The target is bacterial small ribosomal subunit protein uS19.

Target sequence: MGRSIKKGPYVQPVLLKRIQEMNKAGAKKIIKTWSRSSTIFPEFVGHTIAVHDGRKHVPVYITEDMVGHRLGEFAPTRTFRGHSGSKTTAPAASGASAASSTPAAGNKG

Starting antibody Fv, numbered sequentially along each chain: VH: QITLKESGPTLVKPTQTLTLTCTFSGFSLSASYSGVSWIRQPPGKALEWLALIFRSDRKENNPSLKSRLTVTKDTSKNQVVLTMTNMDPVDTATYYCARIYGSLYFDYWGQGTLVTVSS VL: DIQMTQSPSSLSTSVGDRVTITCRASQGEIIFSAWYQQKPGKAPKLLIYEADRLQSGVASRFSGSGSGTDFTFTISSLQPEDVATYFCQQYQSQPLTFGQGTKLEIK

The two are predicted to dock like this:
């Protein structure tokens, strides 16, 4: 159980199945999901997945360097909004949309 | 401050190849999901999306121009290069580069460069 | 391809008036749209993304709404510096497409 988990990363089965079906059909329809814990698989690349951030679904365009990360890393929840601003390393919906915060240069304390 | 600037020739003859360079600062393509897009605007007309490239080297081109467009990057120089072959007078436009960060809208734009295609 | 149709094509109104511009997608259920302001001779500036979220540093008099194929952009109280052309954009699917623009003037 413990050590083999590294070889089988979690993904919500219905999400993966839907993406696989869309790839076979050549379709690029947007997929809404609540599964923030799902691992991004290579089949996801080139899709826009609308990931729920606790308030609404935000678009995440999947690129190759996201494979292996979890979807929730790119749709951060609204946290830590003080005057220092919250910077997230995840490129959520966009740098402009990241958690409604836009840090000024002197904002980090 | 995030800035982008387009550079390259302002006059091109029909059939020639246009090469434009976008040089940017205040961000790098080393960040996940960061990218740069090219958009053009013919005088007095709507914006037209051309191409984009991400840090991962993932590229997308407008299908109507796909055979004419090449986009490449040089991450160490903070540059993205657009090449457009077989220029025609209808390609006369202001060419912009713009940042993509997270999704496919454009949060920061360069000032643009007017490229005129004429004999 | 998704075409974005803006209306009106031009609008002339007074300082302090409420301005409303609409954008309609030709197909689909669009949930990802953006609005840009472009002053003469300048690059577009992002105002609104995800239909209703205000870009950082943008005045609160600007707002957006909409769902499905219909989107609305509003300036609650027009200021002199808002004279510009406004464009909508969809980023639901590629190719990314823009509306034809609405030229806003003060009479």
């Amino acid at each position: 159980m413990g050590r083999s988990i590294k070889k089988g990363p979690y993904v919500q089965p219905v999400l993966l199945k839907r993406i696989q079906e869309m790839n076979k059909a050549g379709a690029k329809k947007i997929i809404k999901t609540w599964s923030r814990s799902s691992t991004i698989f290579p089949e996801f690349v080139g899709h826009t997945i609308a990931v729920h951030d606790g308030r609404k679904h935000v678009p995440v365009y999947i690129t190759e360097d996201m494979v292996g990360h979890r979807l929730g890393e790119f749709a951060p929840t609204r946290t830590f909004r003080g005057h220092s601003g919250s910077k997230t390393t995840a490129p959520a919906a966009s740098g402009a949309s990241a958690a409604s915060s836009t840090p000024a240069a002197g904002n980090k304390g | 401050q995030i800035t982008l600037k387009e550079s390259g020739p302002t006059l091109v003859k029909p059939t020639q190849t246009l090469t434009l360079t976008c040089t940017f600062s205040g961000f790098s393509l080393s960040a996940s999901y960061s990218g740069v897009s090219w958009i053009r605007q013919p005088p007095g007309k709507a914006l037209e999306w051309l191409a984009l490239i991400f840090r991962s080297d993932r590229k997308e081109n407008n299908p109507s121009l796909k055979s004419r467009l090449t986009v490449t990057k040089d991450t160490s120089k903070n540059q993205v290069v657009l090449t457009m072959t077989n220029m025609d007078p209808v390609d006369t436009a202001t060419y912009y580069c713009a940042r993509i960060y997270g999704s496919l809208y454009f949060d920061y734009w360069g000032q643009g460069t007017l490229v005129t295609v004429s004999s | 391809d998704i075409q974005m149709t803006q209306s009106p094509s031009s609008l002339s109104t007074s300082v302090g008036d409420r301005v409303t511009i609409t954008c309609r997608a030709s197909q689909g259920e669009i949930i990802f749209s953006a609005w840009y302001q472009q002053k003469p001779g300048k690059a577009p500036k992002l105002l609104i993304y995800e239909a209703d979220r205000l870009q950082s540093g943008v005045a609160s008099r600007f707002s957006g709404s909409g769902s499905g194929t219909d989107f609305t952009f509003t300036i609650s109280s027009l200021q002199p510096e808002d004279v510009a052309t406004y464009f909508c954009q969809q980023y639901q699917s590629q190719p990314l497409t823009f509306g034809q623009g609405t030229k806003l003037e003060i009479k």

All structures and effects on binding described here are computed predictions, not measurements.

## Variant 1: light-chain E50Y

Light-chain E50, in CDR-L2, rests against target V58 and P59. What does a tyrosine do here?

Prediction: E50Y is expected to weaken binding, so the starting design stays. The variant cannot be placed reliably on the target, leaving no contacts to explain why.

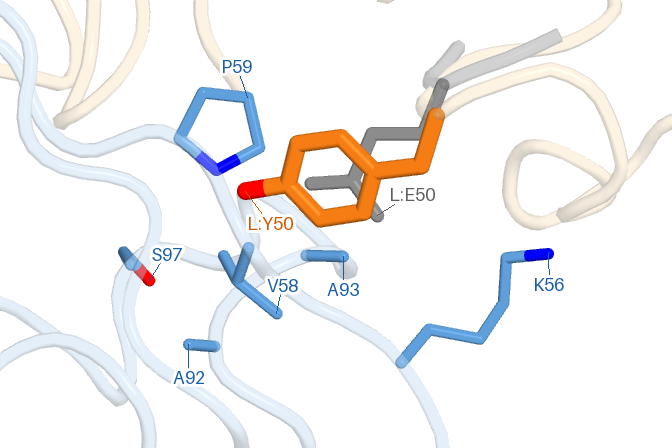
Light-chain E50Y is shown near target K56, V58 and P59, with the old side chain gray, the new one orange and target residues blue. Only one of the repeated predictions is pictured each time, with dashes for its possible hydrogen bonds; the text goes by what most predictions agree on, which may be fewer bonds.

## Variant 2: heavy-chain S32I, light-chain Q92N

Heavy-chain S32, in CDR-H1, only grazes target D65, while light-chain Q92, in CDR-L3, lies against target I30. How do S32I and Q92N fare together?

Prediction: The calculation favors the pair, and both are carried forward. Heavy-chain I32 meets target D65, M66 and F74, while heavy-chain Y33 leaves M66. Light-chain N92 still touches target I30. The added hydrophobic packing may explain the gain, though neither substitution is tested alone.

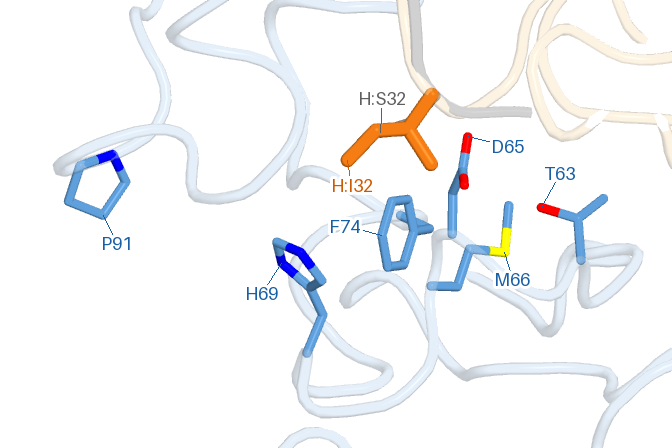
Heavy-chain S32I is shown with target D65, M66, H69 and F74.

## Variant 3: heavy-chain R58W, light-chain E50K

Heavy-chain R58, in CDR-H2, lies across target V45, Y61, T63 and E64, with a hydrogen bond to Y61 and a salt bridge to E64. Light-chain E50 touches target V58 and P59 and has a backbone hydrogen bond with K56. What follows from R58W with E50K?

Prediction: Binding is predicted to weaken greatly, and both are dropped. No dependable pose emerges, so the cause is uncertain, although tryptophan cannot form the arginine's salt bridge.

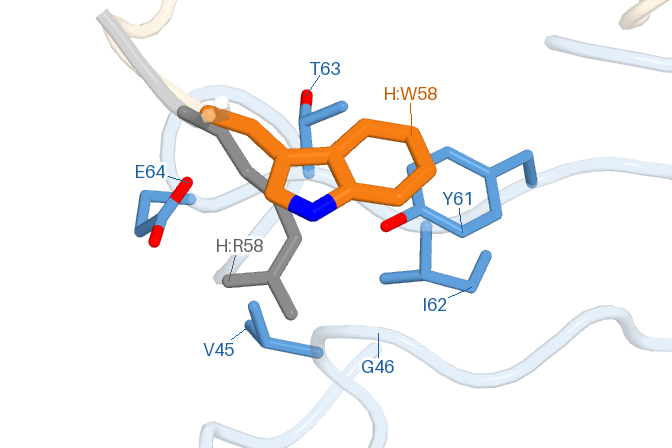
Heavy-chain R58W is overlaid on the earlier pose beside target V45, Y61, T63 and E64.

## Variant 4: heavy-chain Y33E and R58F

Heavy-chain Y33 touches target F74, and heavy-chain R58 bonds with target Y61 and E64. What happens with Y33E and R58F?

Prediction: This variant is disfavored relative to the best design so far. Both new residues keep the old packing partners, but phenylalanine makes neither of the arginine's polar bonds, and heavy-chain S56 loses its hydrogen bond to target E64. These losses probably matter, though Y33E may contribute.

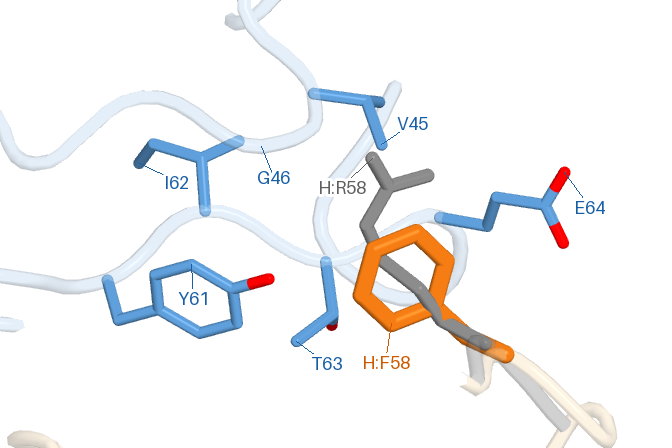
Heavy-chain R58F is shown near target Y61 and E64, with the old binder overlaid on the new pose.

## Variant 5: heavy-chain Y101L

In the best design so far, heavy-chain Y101 of CDR-H3 has no lasting contact with the target. Does Y101L matter?

Prediction: Computed binding is essentially unchanged, and tyrosine stays. Leucine finds no steady partner either, suggesting that this side chain contributes little.

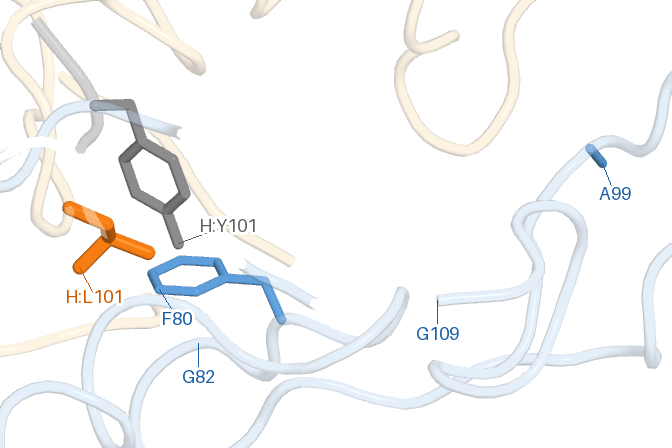
Heavy-chain Y101L is shown with target F80, G82, A99 and G109.

## Variant 6: light-chain Q94P

Light-chain Q94, in CDR-L3, just brushes target K28 and Y61. What is the effect of proline?

Prediction: Q94P is predicted to strengthen binding and is kept. The proline settles against target Y61, and light-chain N92 gains a backbone hydrogen bond to target T48. Its rigid, nonpolar ring may both suit the aromatic surface and steady the loop.

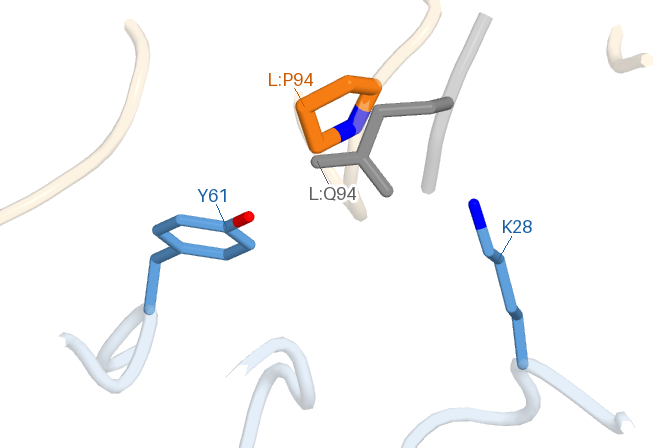
Light-chain Q94P is shown beside target K28 and Y61.

## Variant 7: light-chain N92Y

Light-chain N92 contacts target I30 and makes that backbone bond to target T48. How does the larger tyrosine compare?

Prediction: The calculation disfavors N92Y, so asparagine remains. Tyrosine keeps the T48 bond, lies against target K28, K29 and I30, and hydrogen-bonds to their backbone. However, the pose moves and light-chain P94 leaves target Y61, which may cost more than the new contacts supply.

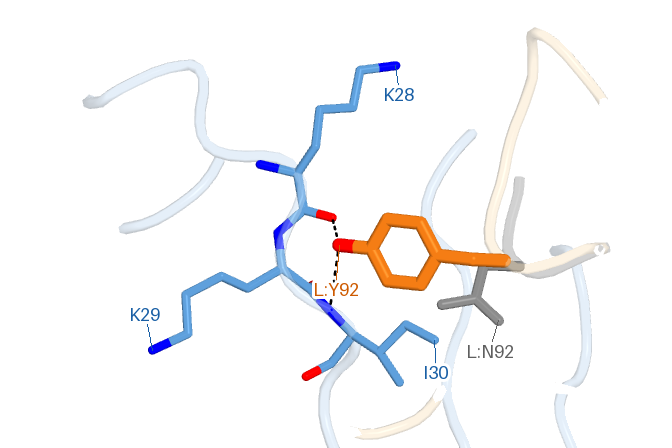
Light-chain N92Y is shown near target K28, K29 and I30, with the old binder overlaid on the new pose.

## Variant 8: heavy-chain I32R

Heavy-chain I32 now nestles among target D65, M66, H69 and F74. What if it becomes arginine?

Prediction: I32R weakens modelled binding and is set aside. Arginine trades that packing for a salt bridge with target E73, and contacts elsewhere rearrange. The patch appears to prefer a compact hydrophobic side chain to a long, charged one.

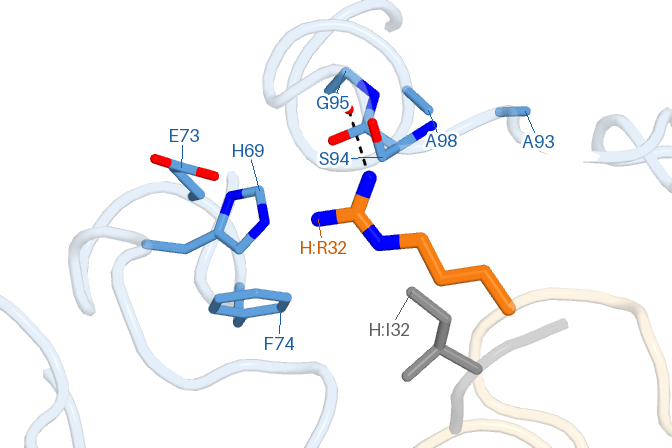
Heavy-chain I32R is shown with target H69, E73 and F74.

## Variant 9: heavy-chain F54Y and R58K

Heavy-chain F54, in CDR-H2, sits against target Y61 and T63, and heavy-chain R58 bonds with target Y61 and E64. What do the conservative substitutions F54Y and R58K do?

Prediction: The pair is strongly disfavored and is not kept. Tyrosine preserves the packing, but lysine makes only glancing contact with target E64, and heavy-chain S56 loses target E64 and D65. Positive charge alone probably cannot replace arginine's flat, hydrogen-bonding guanidinium group, though a cost from F54Y cannot be excluded.

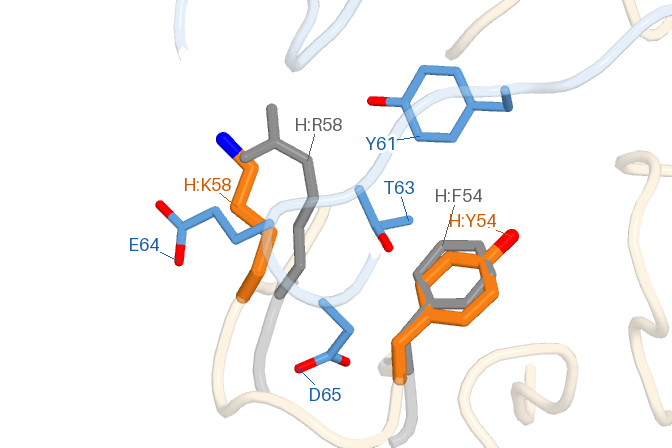
Heavy-chain F54Y and R58K are shown near target Y61, T63, E64 and D65, with the old binder overlaid on the new pose.

## Variant 10: heavy-chain Y33G

Heavy-chain Y33, in CDR-H1, now leans on target F74 and F80. What comes of removing its side chain?

Prediction: Y33G is favored by the calculation and joins the best design so far. Glycine makes a backbone hydrogen bond to target D65 as the pose adjusts. Less bulk or greater flexibility may let the loop fit more closely.

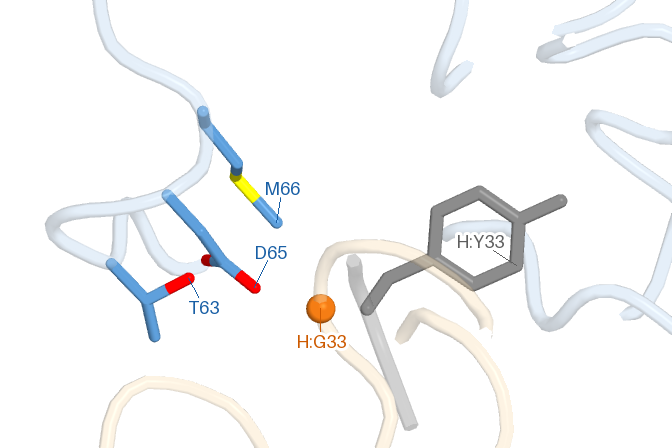
Heavy-chain Y33G is shown near target T63, D65 and M66, with the old binder overlaid on the new pose.

## Variant 11: heavy-chain F54N

Heavy-chain F54 still covers target Y61 and T63. How does a small, polar asparagine fare?

Prediction: F54N is predicted to weaken binding sharply, so phenylalanine stays. Asparagine reaches target T63 but not Y61. Contacts gained elsewhere do not compensate, which suggests that packing between the aromatic rings is important.

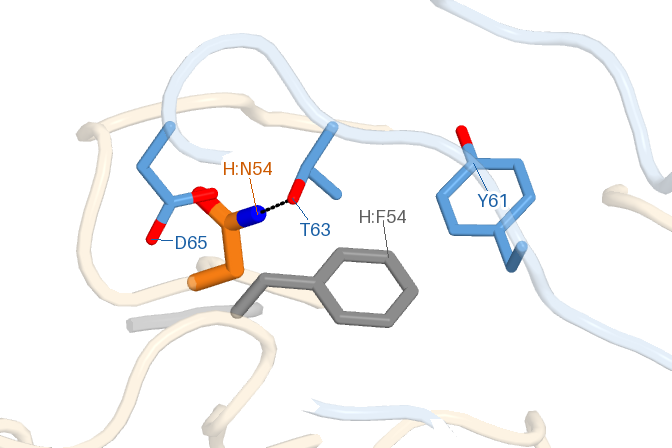
Heavy-chain F54N is shown with target Y61, T63 and D65.

## Variant 12: heavy-chain G102T

Heavy-chain G102, in CDR-H3, has no consistent target partner. What does threonine change?

Prediction: G102T is expected to strengthen binding and is carried forward. Threonine forms a backbone-to-backbone hydrogen bond with target Y61 and touches target M66. Glycine makes the same bond in variants 4 and 11, so the branched side chain may help by holding the backbone in a suitable shape.

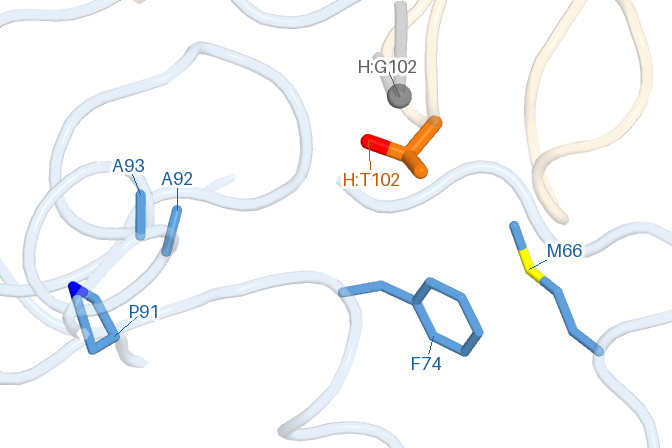
Heavy-chain G102T is shown near target M66 and F74.

## Variant 13: heavy-chain G26K

Heavy-chain G26, in CDR-H1, lies away from the target. Does a lysine make a difference?

Prediction: The calculation rates G26K about level with the best design so far, and glycine is retained. Lysine likewise forms no stable contact, probably because it is too distant.

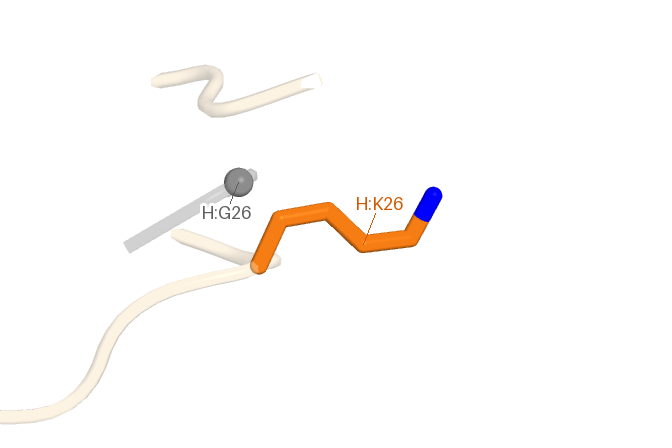
Heavy-chain G26K is shown with no target residue near enough to draw.

## Variant 14: light-chain R53H

Light-chain R53, in CDR-L2, forms a salt bridge with target D53 and touches K56, close to the positive charges of target R55, K56 and R81. What happens with histidine?

Prediction: R53H leaves predicted binding about the same and is not adopted. Histidine only skims target K56 and R78. Relief from charge repulsion may offset the lost salt bridge.

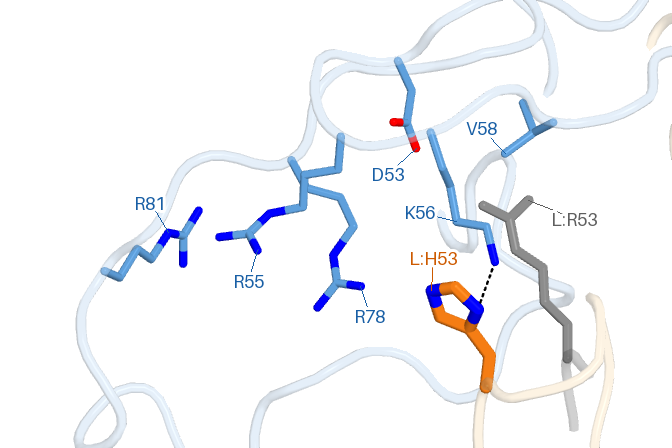
Light-chain R53H is shown with target D53, R55, K56, R78 and R81.

## Variant 15: heavy-chain R55K

Heavy-chain R55, in CDR-H2, forms a salt bridge with target D65. How does lysine compare?

Prediction: R55K is roughly neutral in the calculation, and arginine stays. Lysine keeps the salt bridge, so either positive side chain seems sufficient here.

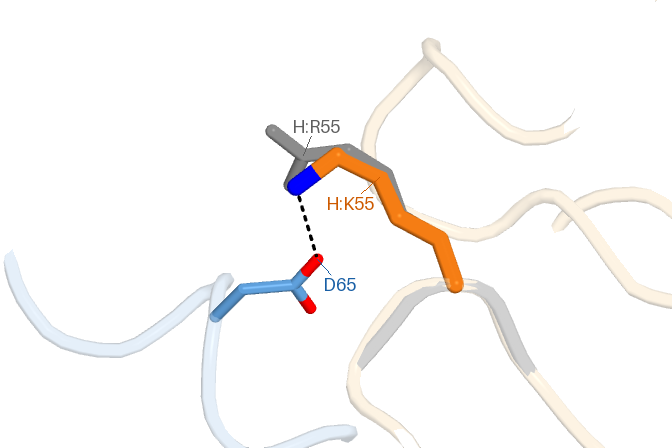
Heavy-chain R55K is shown beside target D65, with the old binder overlaid on the new pose.

## What the predictions favor

The best design overall is variant 12, predicted to bind far more strongly than the start. It carries heavy-chain S32I, Y33G and G102T with light-chain Q92N and Q94P.

Final sequence: VH: QITLKESGPTLVKPTQTLTLTCTFSGFSLSAIGSGVSWIRQPPGKALEWLALIFRSDRKENNPSLKSRLTVTKDTSKNQVVLTMTNMDPVDTATYYCARIYTSLYFDYWGQGTLVTVSS VL: DIQMTQSPSSLSTSVGDRVTITCRASQGEIIFSAWYQQKPGKAPKLLIYEADRLQSGVASRFSGSGSGTDFTFTISSLQPEDVATYFCQQYNSPPLTFGQGTKLEIK

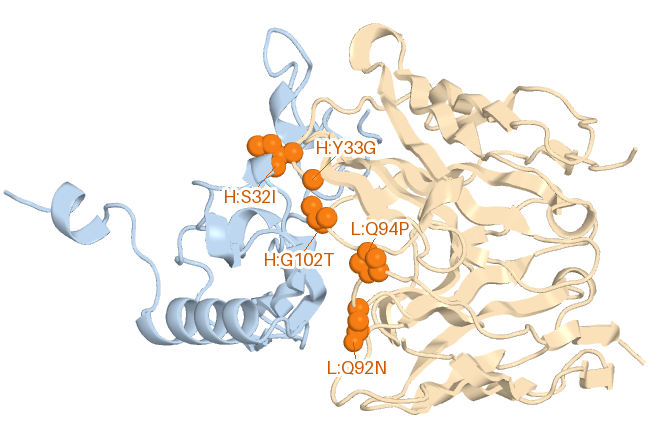
The final complex is shown with the target pale blue, the binder pale orange and side chains that differ from the start as orange spheres.

The predictions favor a binder that surrounds target Y61. That means an aromatic ring at heavy-chain 54, proline at light-chain 94, threonine at heavy-chain 102 with its backbone bond, and arginine at heavy-chain 58, which also pairs with target E64. Nearby, they favor hydrophobic isoleucine at heavy-chain 32 against target M66 and F74, followed by glycine at 33. Either arginine or lysine at heavy-chain 55 suits target D65.

Light-chain F32, E50 and Y91 cover the surface around target P59, and light-chain 92 does better with compact asparagine than with tyrosine.

The calculations argue against replacing heavy-chain R58, although it is only ever changed alongside another residue. They also disfavor a small polar residue at heavy-chain 54, arginine at heavy-chain 32, and tyrosine at light-chain 50. Extra contacts at the edge appear to be a poor trade when they disturb the packing around target Y61.